The starting design was a helical miniprotein of 86 residues, directed against a putative sigma-54 modulation protein from Fibrobacterota.

Target sequence: MDVQISARHCTISDTLQDHLKEEVEALGKFYPNITSASIVLDRISDLSRHCEISLNVKGAVVVASADEENMGKAIDTALERAKVQLKKANEKQKAHQAEPVSNVTTPQ

Starting binder sequence: DSDSDSDIEDQISLLIWILWRLVDRSPDFSKKEKKKIKKLAKELEKDGYDKKLLKEFVREVKKNTSPKTRKIIKKFAAEAMALMSQ

A model of the two together, with the target as the first chain:
Amino acid sequence: MDVQISARHCTISDTLQDHLKEEVEALGKFYPNITSASIVLDRISDLSRHCEISLNVKGAVVVASADEENMGKAIDTALERAKVQLKKANEKQKAHQAEPVSNVTTPQ
Amino acid sequence: DSDSDSDIEDQISLLIWILWRLVDRSPDFSKKEKKKIKKLAKELEKDGYDKKLLKEFVREVKKNTSPKTRKIIKKFAAEAMALMSQ
């Protein structure tokens, strides 16, 4: 799984970015259909941080985001939301039905 | 200045999140231990990364870890303490 991290209006060391990549790559052990991931970290204001996670899944793209008071929380919430979408997509594949949770493309 | 302090806070916040994720995916911690560590991480984020709380958090994360994981935790803990020192 290929992981890219972009930091906007903030500075995150290369070491920390590499470790964040490792944590995102750990998702691939539970969701082997993920081919790549894109993480955007953005400092919106002194009191707000934004994280957007885009996951390329075979046949679809899962996008989740969060705005929180600090960077760690923004990442945690965005990742949890992405996991919910991935879990529903996986259950839908088994059950061959179910509506999309968020921005997940409805399968045929 | 203000932007420099925000970068330090963001990096400490990310470090704490990474350490929590290492604990969360580790089979060496019980559910109760993981819950305690998660609560400490939330308190750190709420209380502005107090050094005393950070030391307690690191102590709990190091508990029951493998030698490899402990080495990684020590590296991150040293980095976090260095960022908080001024």

All structures were modelled, and each effect on binding reflects a computed interface score rather than an experiment.

The binder's first helix supplied most of the interface. Near its start, Asp3 and Asp10 formed salt bridges with target Arg43 and Arg49, while Asp7 and Gln11 hydrogen-bonded to the target loop around Thr11 and Ser13. Further along, binder Leu14 and Trp17 lay against a largely hydrophobic surface on two target helices, including Leu16, Leu20, Ile75 and Leu79. The binder's second helix reached target Asn70 and Asp76, and its fourth touched target His19. Each design was made from, and compared with, the best so far, termed the reference.

## Positions 7 and 17

Asp7→Asn/Trp17→Phe was inferior to the starting design by the score. Phe17 lost the tryptophan's contacts with target Leu20 and Glu23 and, lacking an indole NH, its hydrogen bond to target Asp76. Asn7 kept only the bond to the backbone of target Thr11. Either loss could have contributed.

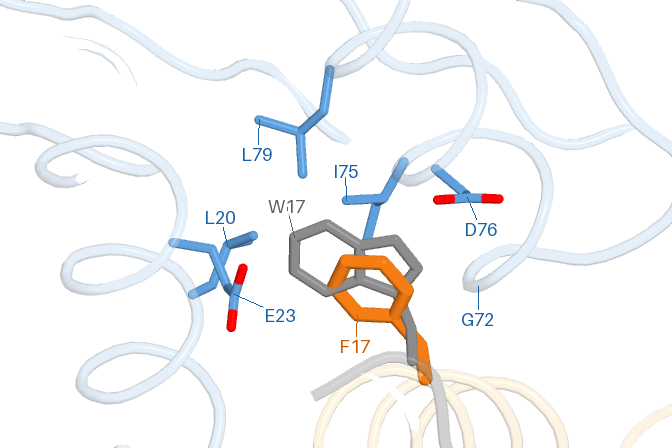
Trp17→Phe beside target Leu20, Glu23 and Asp76, with the old side chain gray, the new one orange and target residues blue. Dashes in these pictures mark polar contacts in a single prediction; only those that persist from model to model count as bonds in the text.

## Positions 10 and 25

Predicted binding was far weaker with Asp10→Phe/Arg25→Leu. No reliable complex emerged, so the new contacts were unknown. Both edits removed a salt-bridging charge, Asp10 having paired with target Arg49 and Arg25 with target Glu23.

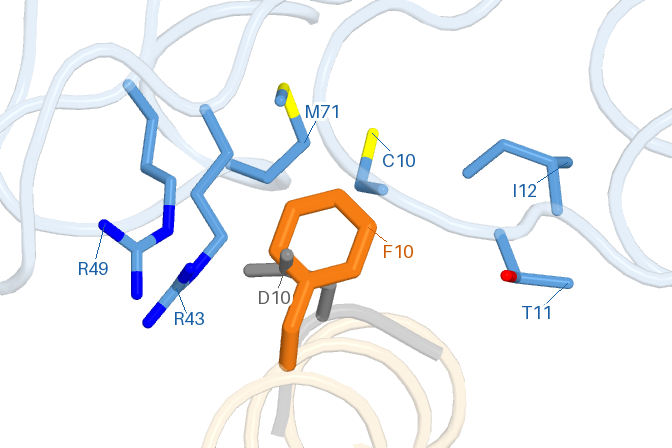
Asp10→Phe with target Arg43, Arg49 and Met71.

## Positions 21 and 76

Arg21→Lys/Phe76→His was predicted to be tolerated but no better, leaving the reference unchanged. Lys21 stayed against target Glu23 and paired with target Asp76, though it remained near the like charge of target Lys83. His76 preserved the contact with target His19 and added a hydrogen bond. Retaining a positive charge and a ring apparently sufficed.

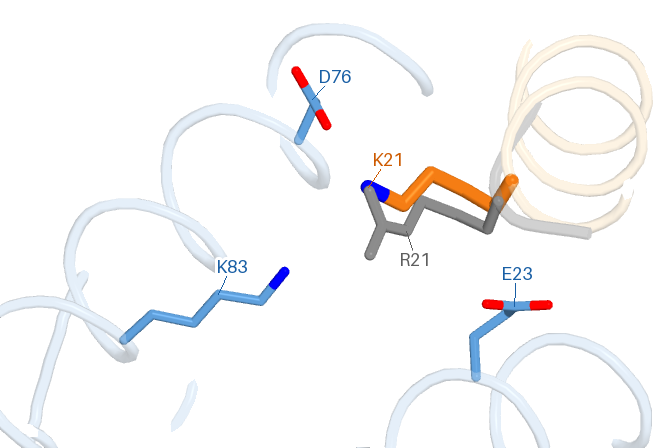
Arg21→Lys with target Glu23, Asp76 and Lys83.

## Positions 3 and 6

The score was essentially unchanged by Asp3→Thr/Ser6→Ala, which was not adopted. Thr3 gave up the salt bridge to target Arg43, while Ala6 still touched that residue. This ion pair at the helix tip therefore seemed dispensable, perhaps because water competes for such peripheral charges.

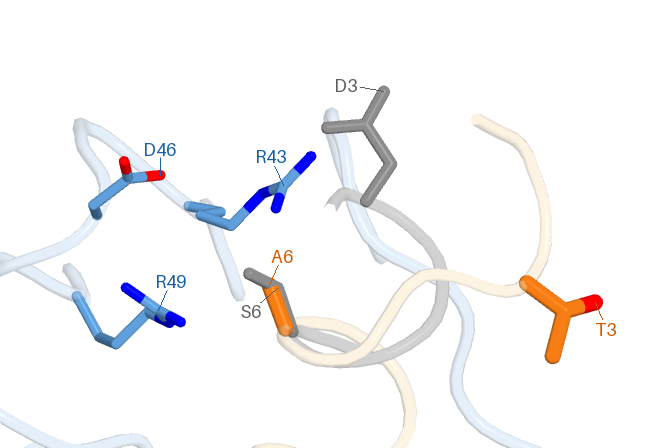
Asp3→Thr/Ser6→Ala with target Arg43, Asp46 and Arg49.

## Positions 10, 11 and 79

Asp10→Glu/Gln11→Asn/Glu79→Asp was neutral by the score, and the reference stood. Glu10 maintained the salt bridge to target Arg49, Asn11 hydrogen-bonded to the backbone of target Thr11 and Ser13, and Asp79 bonded to target Thr15. Binder Asp7 and Leu14 each lost a contact, possibly offsetting the gains.

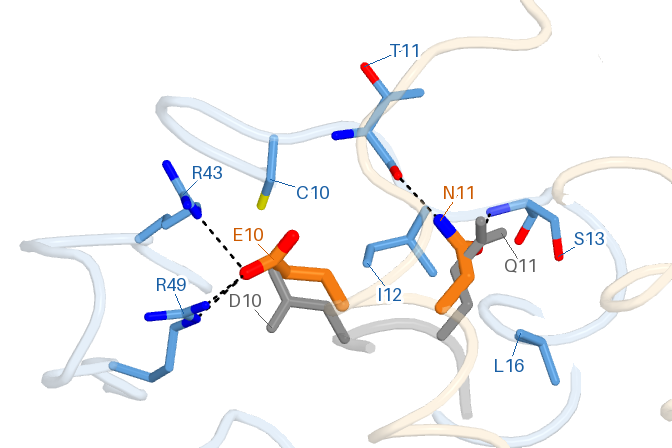
Asp10→Glu/Gln11→Asn with target Thr11, Ser13 and Arg49.

## Positions 45 and 76

Glu45→Ala/Phe76→Gln was predicted to be damaging. The short Ala45 scarcely reached target Asn70, and Gln76 left target His19, only grazing Thr15. The loss of contact at both flanks of the interface was a plausible cause.

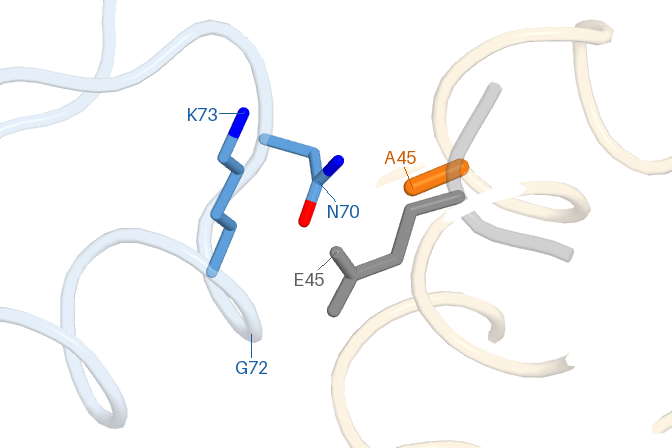
Glu45→Ala with target Asn70, Gly72 and Lys73.

## Positions 11, 21 and 79

Gln11→Phe/Arg21→Pro/Glu79→Ser weakened predicted binding. Phe11 touched target Leu16 but could not replace the glutamine's hydrogen bond to the backbone of target Ser13. Pro21 lost contact with target Glu23 and may also have strained the binder helix. Ser79 remained marginal to the interface.

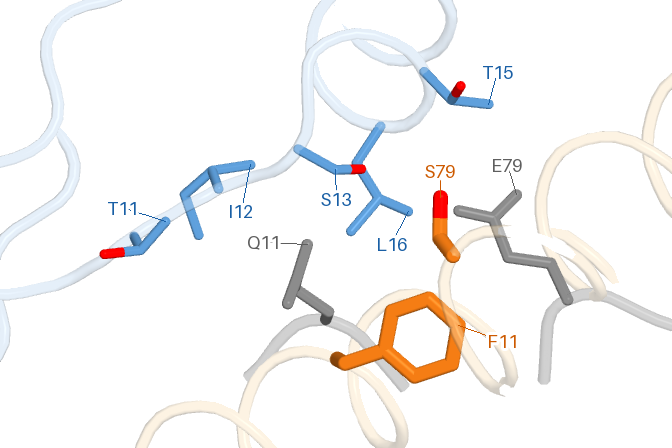
Gln11→Phe/Glu79→Ser with target Ser13, Thr15 and Leu16.

## Positions 13 and 14

Ser13→Asp/Leu14→Gly was far inferior by the score, and the binder could not be placed with confidence. Its Ser13 had hydrogen-bonded to target Asn70 and the backbone of Gly72, while Leu14 had covered target Ile12, Leu16 and Leu20. Glycine offers no such cover and destabilizes helices, although the aspartate may have shared responsibility.

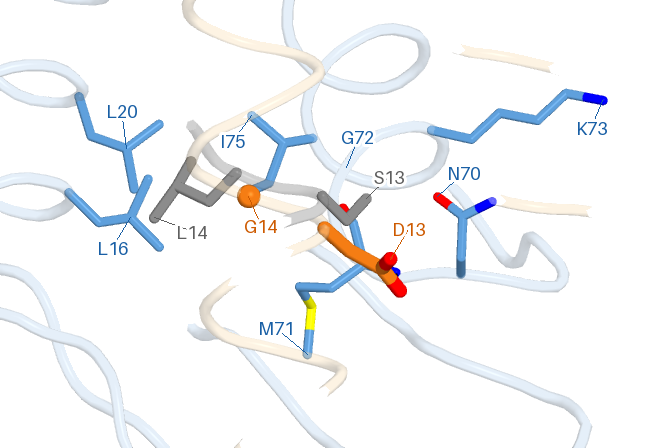
Ser13→Asp/Leu14→Gly with target Leu16, Leu20, Asn70 and Gly72.

## Positions 6 and 79

Ser6→Pro/Glu79→Phe left predicted binding much as it was, and was set aside. Pro6 still lay against target Arg43, and proline is often accommodated near the start of a helix. Phe79, like the glutamate, hardly met the target.

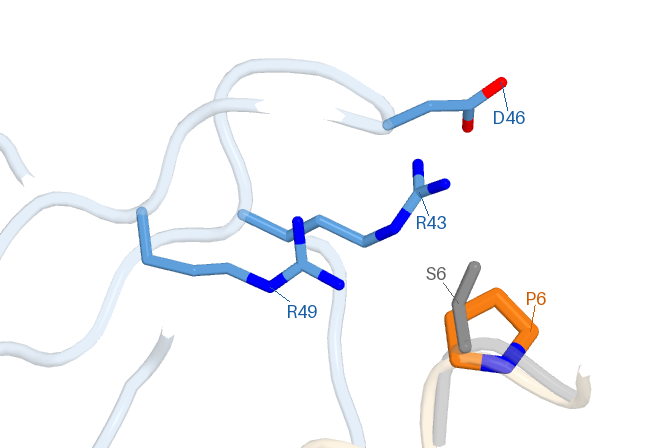
Ser6→Pro with target Arg43, Asp46 and Arg49.

## Positions 14 and 22

Leu14→Lys/Leu22→Glu was predicted to be severely damaging and yielded no dependable model of the complex. Lys14 introduced a charge where leucine had faced hydrophobic target residues, a likely penalty. Glu22 added an acid near target Glu23, which Leu22 had only brushed.

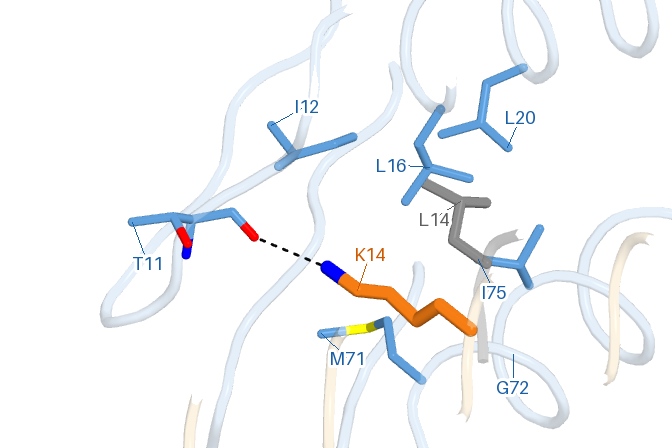
Leu14→Lys with target Ile12, Leu16 and Leu20.

## Positions 11, 49 and 79

With Gln11→Leu/Tyr49→His/Glu79→Gln, predicted binding was weaker. Leu11 lost the hydrogen bond to the backbone of target Ser13 and only skimmed Leu16. His49 and Gln79 made no lasting contact, but their predecessors had made little, which pointed to position 11 as the likelier cause.

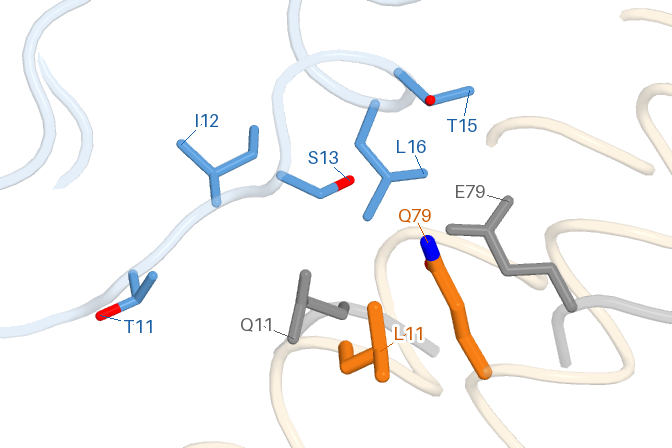
Gln11→Leu/Glu79→Gln with target Ile12, Ser13 and Leu16.

## Positions 41 and 45

Ala41→Arg/Glu45→Trp was superior by the score and became the reference. Where alanine had made no stable contact, Arg41 formed a salt bridge with target Asp76. Trp45 extended the glutamate's contact with target Asn70 across Gly72, Lys73 and Asp76, plausibly because a flat ring can lie close over a glycine. The two contributions could not be separated.

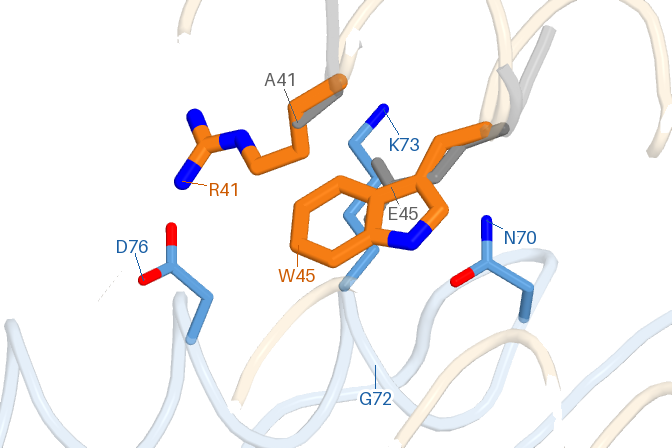
Ala41→Arg/Glu45→Trp with target Asn70, Gly72, Lys73 and Asp76.

## Positions 10 and 13

Asp10→Trp/Ser13→Asp was predicted to be highly damaging. Trp10 forfeited the salt bridge to target Arg49 and the contact with Met71, touching Cys10 instead. Asp13 bonded to the backbone of target Met71 and Gly72 but no longer to Asn70. Binder Gln11 also lost its original contacts, suggesting that the disturbance spread along the helix.

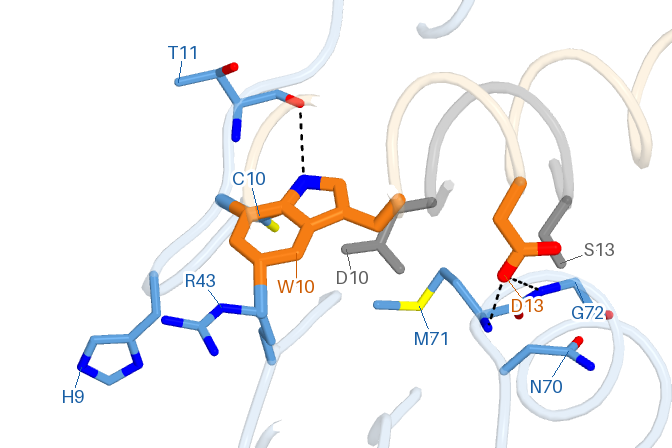
Asp10→Trp/Ser13→Asp with target Cys10, Asn70, Met71 and Gly72.

## Positions 14 and 25

Predicted binding was stronger with Leu14→Ile/Arg25→Lys, and both edits were retained. In the reference, Leu14 touched only target Leu16, whereas Ile14 also reached Ile12, Met71 and Ile75. Lys25 simply preserved the salt bridge to target Glu23, so a closer fit of the branched isoleucine was the more probable explanation.

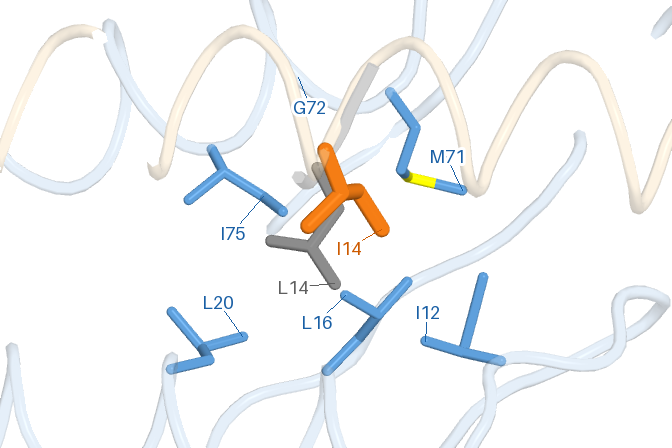
Leu14→Ile with target Ile12, Leu16, Met71 and Ile75.

## Positions 11, 18 and 41

Gln11→Leu/Ile18→Tyr/Arg41→Thr proved inferior by the score. Leu11 again lacked the bond to the backbone of target Ser13, and binder Asp7 lost its hold on target Thr11. Thr41 could not maintain the salt bridge to target Asp76. Tyr18 kept the isoleucine's contacts with target Leu16 and His19, making the polar losses the more evident cost.

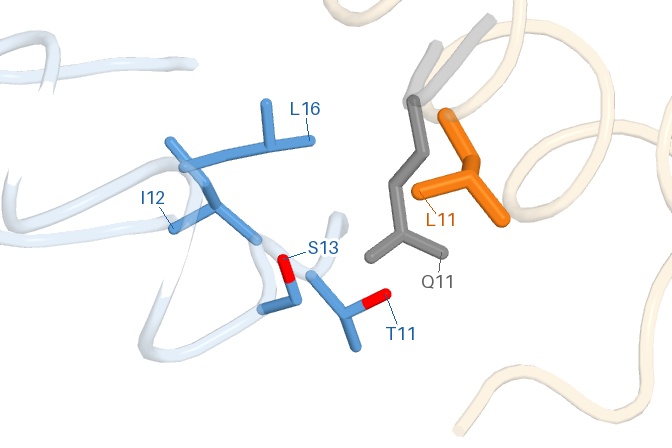
Gln11→Leu with target Thr11, Ile12, Ser13 and Leu16.

## Positions 7, 18 and 22

Asp7→Ile/Ile18→Pro/Leu22→Arg greatly weakened predicted binding. The binder shifted on the target. Ile7 touched target Thr11 without hydrogen-bonding to it, Pro18 left target Leu16 and His19, and Arg22 found no steady partner. A mid-helix proline may have distorted the main binding surface, since binder Ile14 and Trp17 also lost hydrophobic contacts.

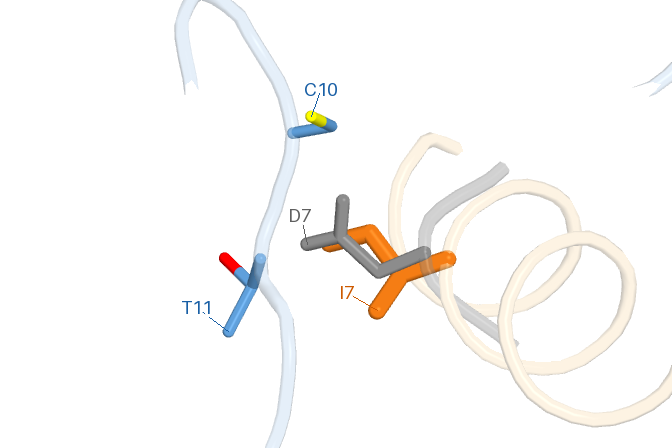
Asp7→Ile with target Cys10 and Thr11.

## Positions 10 and 45

By the score, Asp10→Ala/Trp45→Phe was far inferior. Ala10 still touched target Met71 but lost Arg49, while Phe45 no longer reached target Asp76 or made the backbone hydrogen bond to Asn70. Every design lacking an acid at binder position 10 had now fared very poorly, implicating its salt bridge, although each carried a second edit.

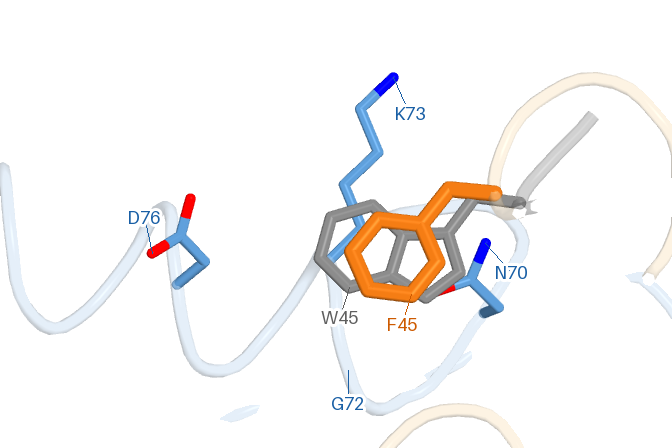
Trp45→Phe with target Asn70, Gly72, Lys73 and Asp76.

## Positions 6, 11 and 72

Ser6→Gln/Gln11→Asn/Ile72→Arg was predicted to be advantageous and replaced the reference. The longer Gln6 added a hydrogen bond to target Arg49, and Asn11 bonded to the backbone of target Thr11 as well as Ser13. Arg72, unlike the isoleucine, reached the target, hydrogen-bonding to His19 and pairing with Glu22. Because Asn11 had appeared earlier in a neutral design, the other two edits were perhaps the larger contributors.

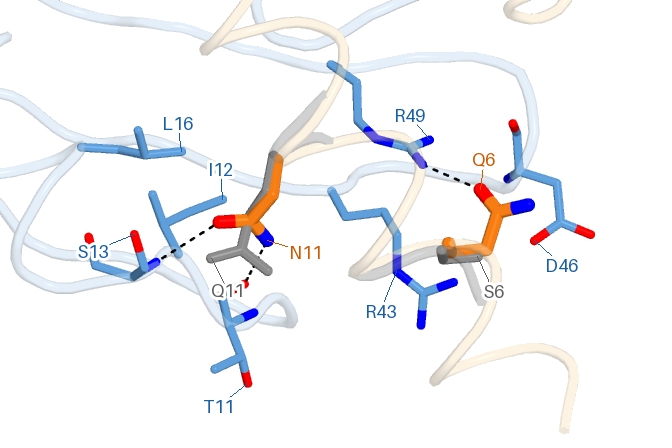
Ser6→Gln/Gln11→Asn with target Thr11, Ser13, Arg43 and Arg49.

## Positions 18 and 42

Ile18→Leu/Lys42→Asp strengthened predicted binding and was adopted. Leu18 kept the contact with target His19 but lost Leu16, and neither residue at binder position 42 engaged the target consistently. The contacts did not explain the gain.

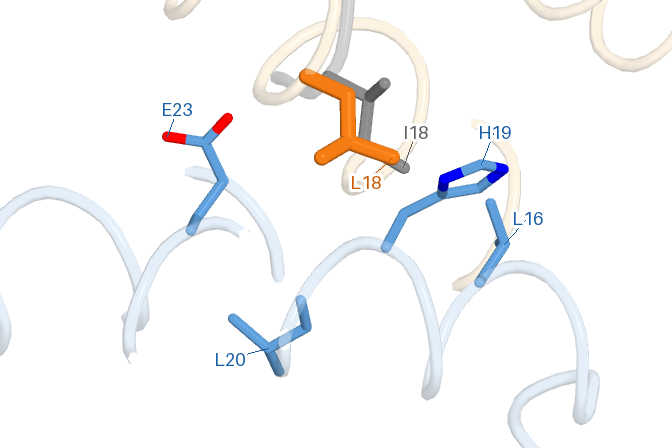
Ile18→Leu with target Leu16, His19, Leu20 and Glu23.

## The resulting design

The best design overall carried Ser6→Gln/Gln11→Asn/Leu14→Ile/Ile18→Leu/Arg25→Lys/Ala41→Arg/Lys42→Asp/Glu45→Trp/Ile72→Arg. It was far superior to the starting design by the score, and its interface was predicted with confidence.

Final binder sequence: DSDSDQDIEDNISILIWLLWRLVDKSPDFSKKEKKKIKKLRDELWKDGYDKKLLKEFVREVKKNTSPKTRKRIKKFAAEAMALMSQ

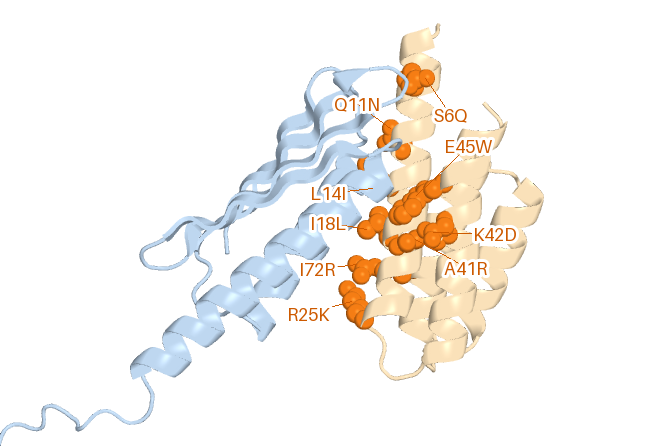
The final complex, with the target pale blue, the binder pale orange and side chains differing from the start as orange spheres.

The predictions favored a hydrophobic center on the binder's first helix, with isoleucine at 14 against target Ile12, Leu16, Met71 and Ile75, and tryptophan at 17 spanning target Leu20 to Leu79 and bonding to Asp76. Beside this center, they favored an acid at binder position 10 for target Arg49, an amide at 11 for the backbone of the target loop, and the original Asp7 and Ser13. Gains accompanied Trp45 over target Asn70 to Lys73, Gln6 near target Arg49, and arginines at 41 and 72 facing target Asp76 and Glu22. Either basic residue served at binder positions 21 and 25, near target Glu23, while positions 3, 6 and 79 were permissive.

The predictions disfavored designs with no acid at binder position 10, a hydrophobic residue at 11, aspartate at 13, glycine or lysine at 14, smaller side chains at 17 or 45, or proline at 18 or 21. Since edits always came in combination, these preferences remained inferences, best supported at positions 10 and 11, where the pattern recurred.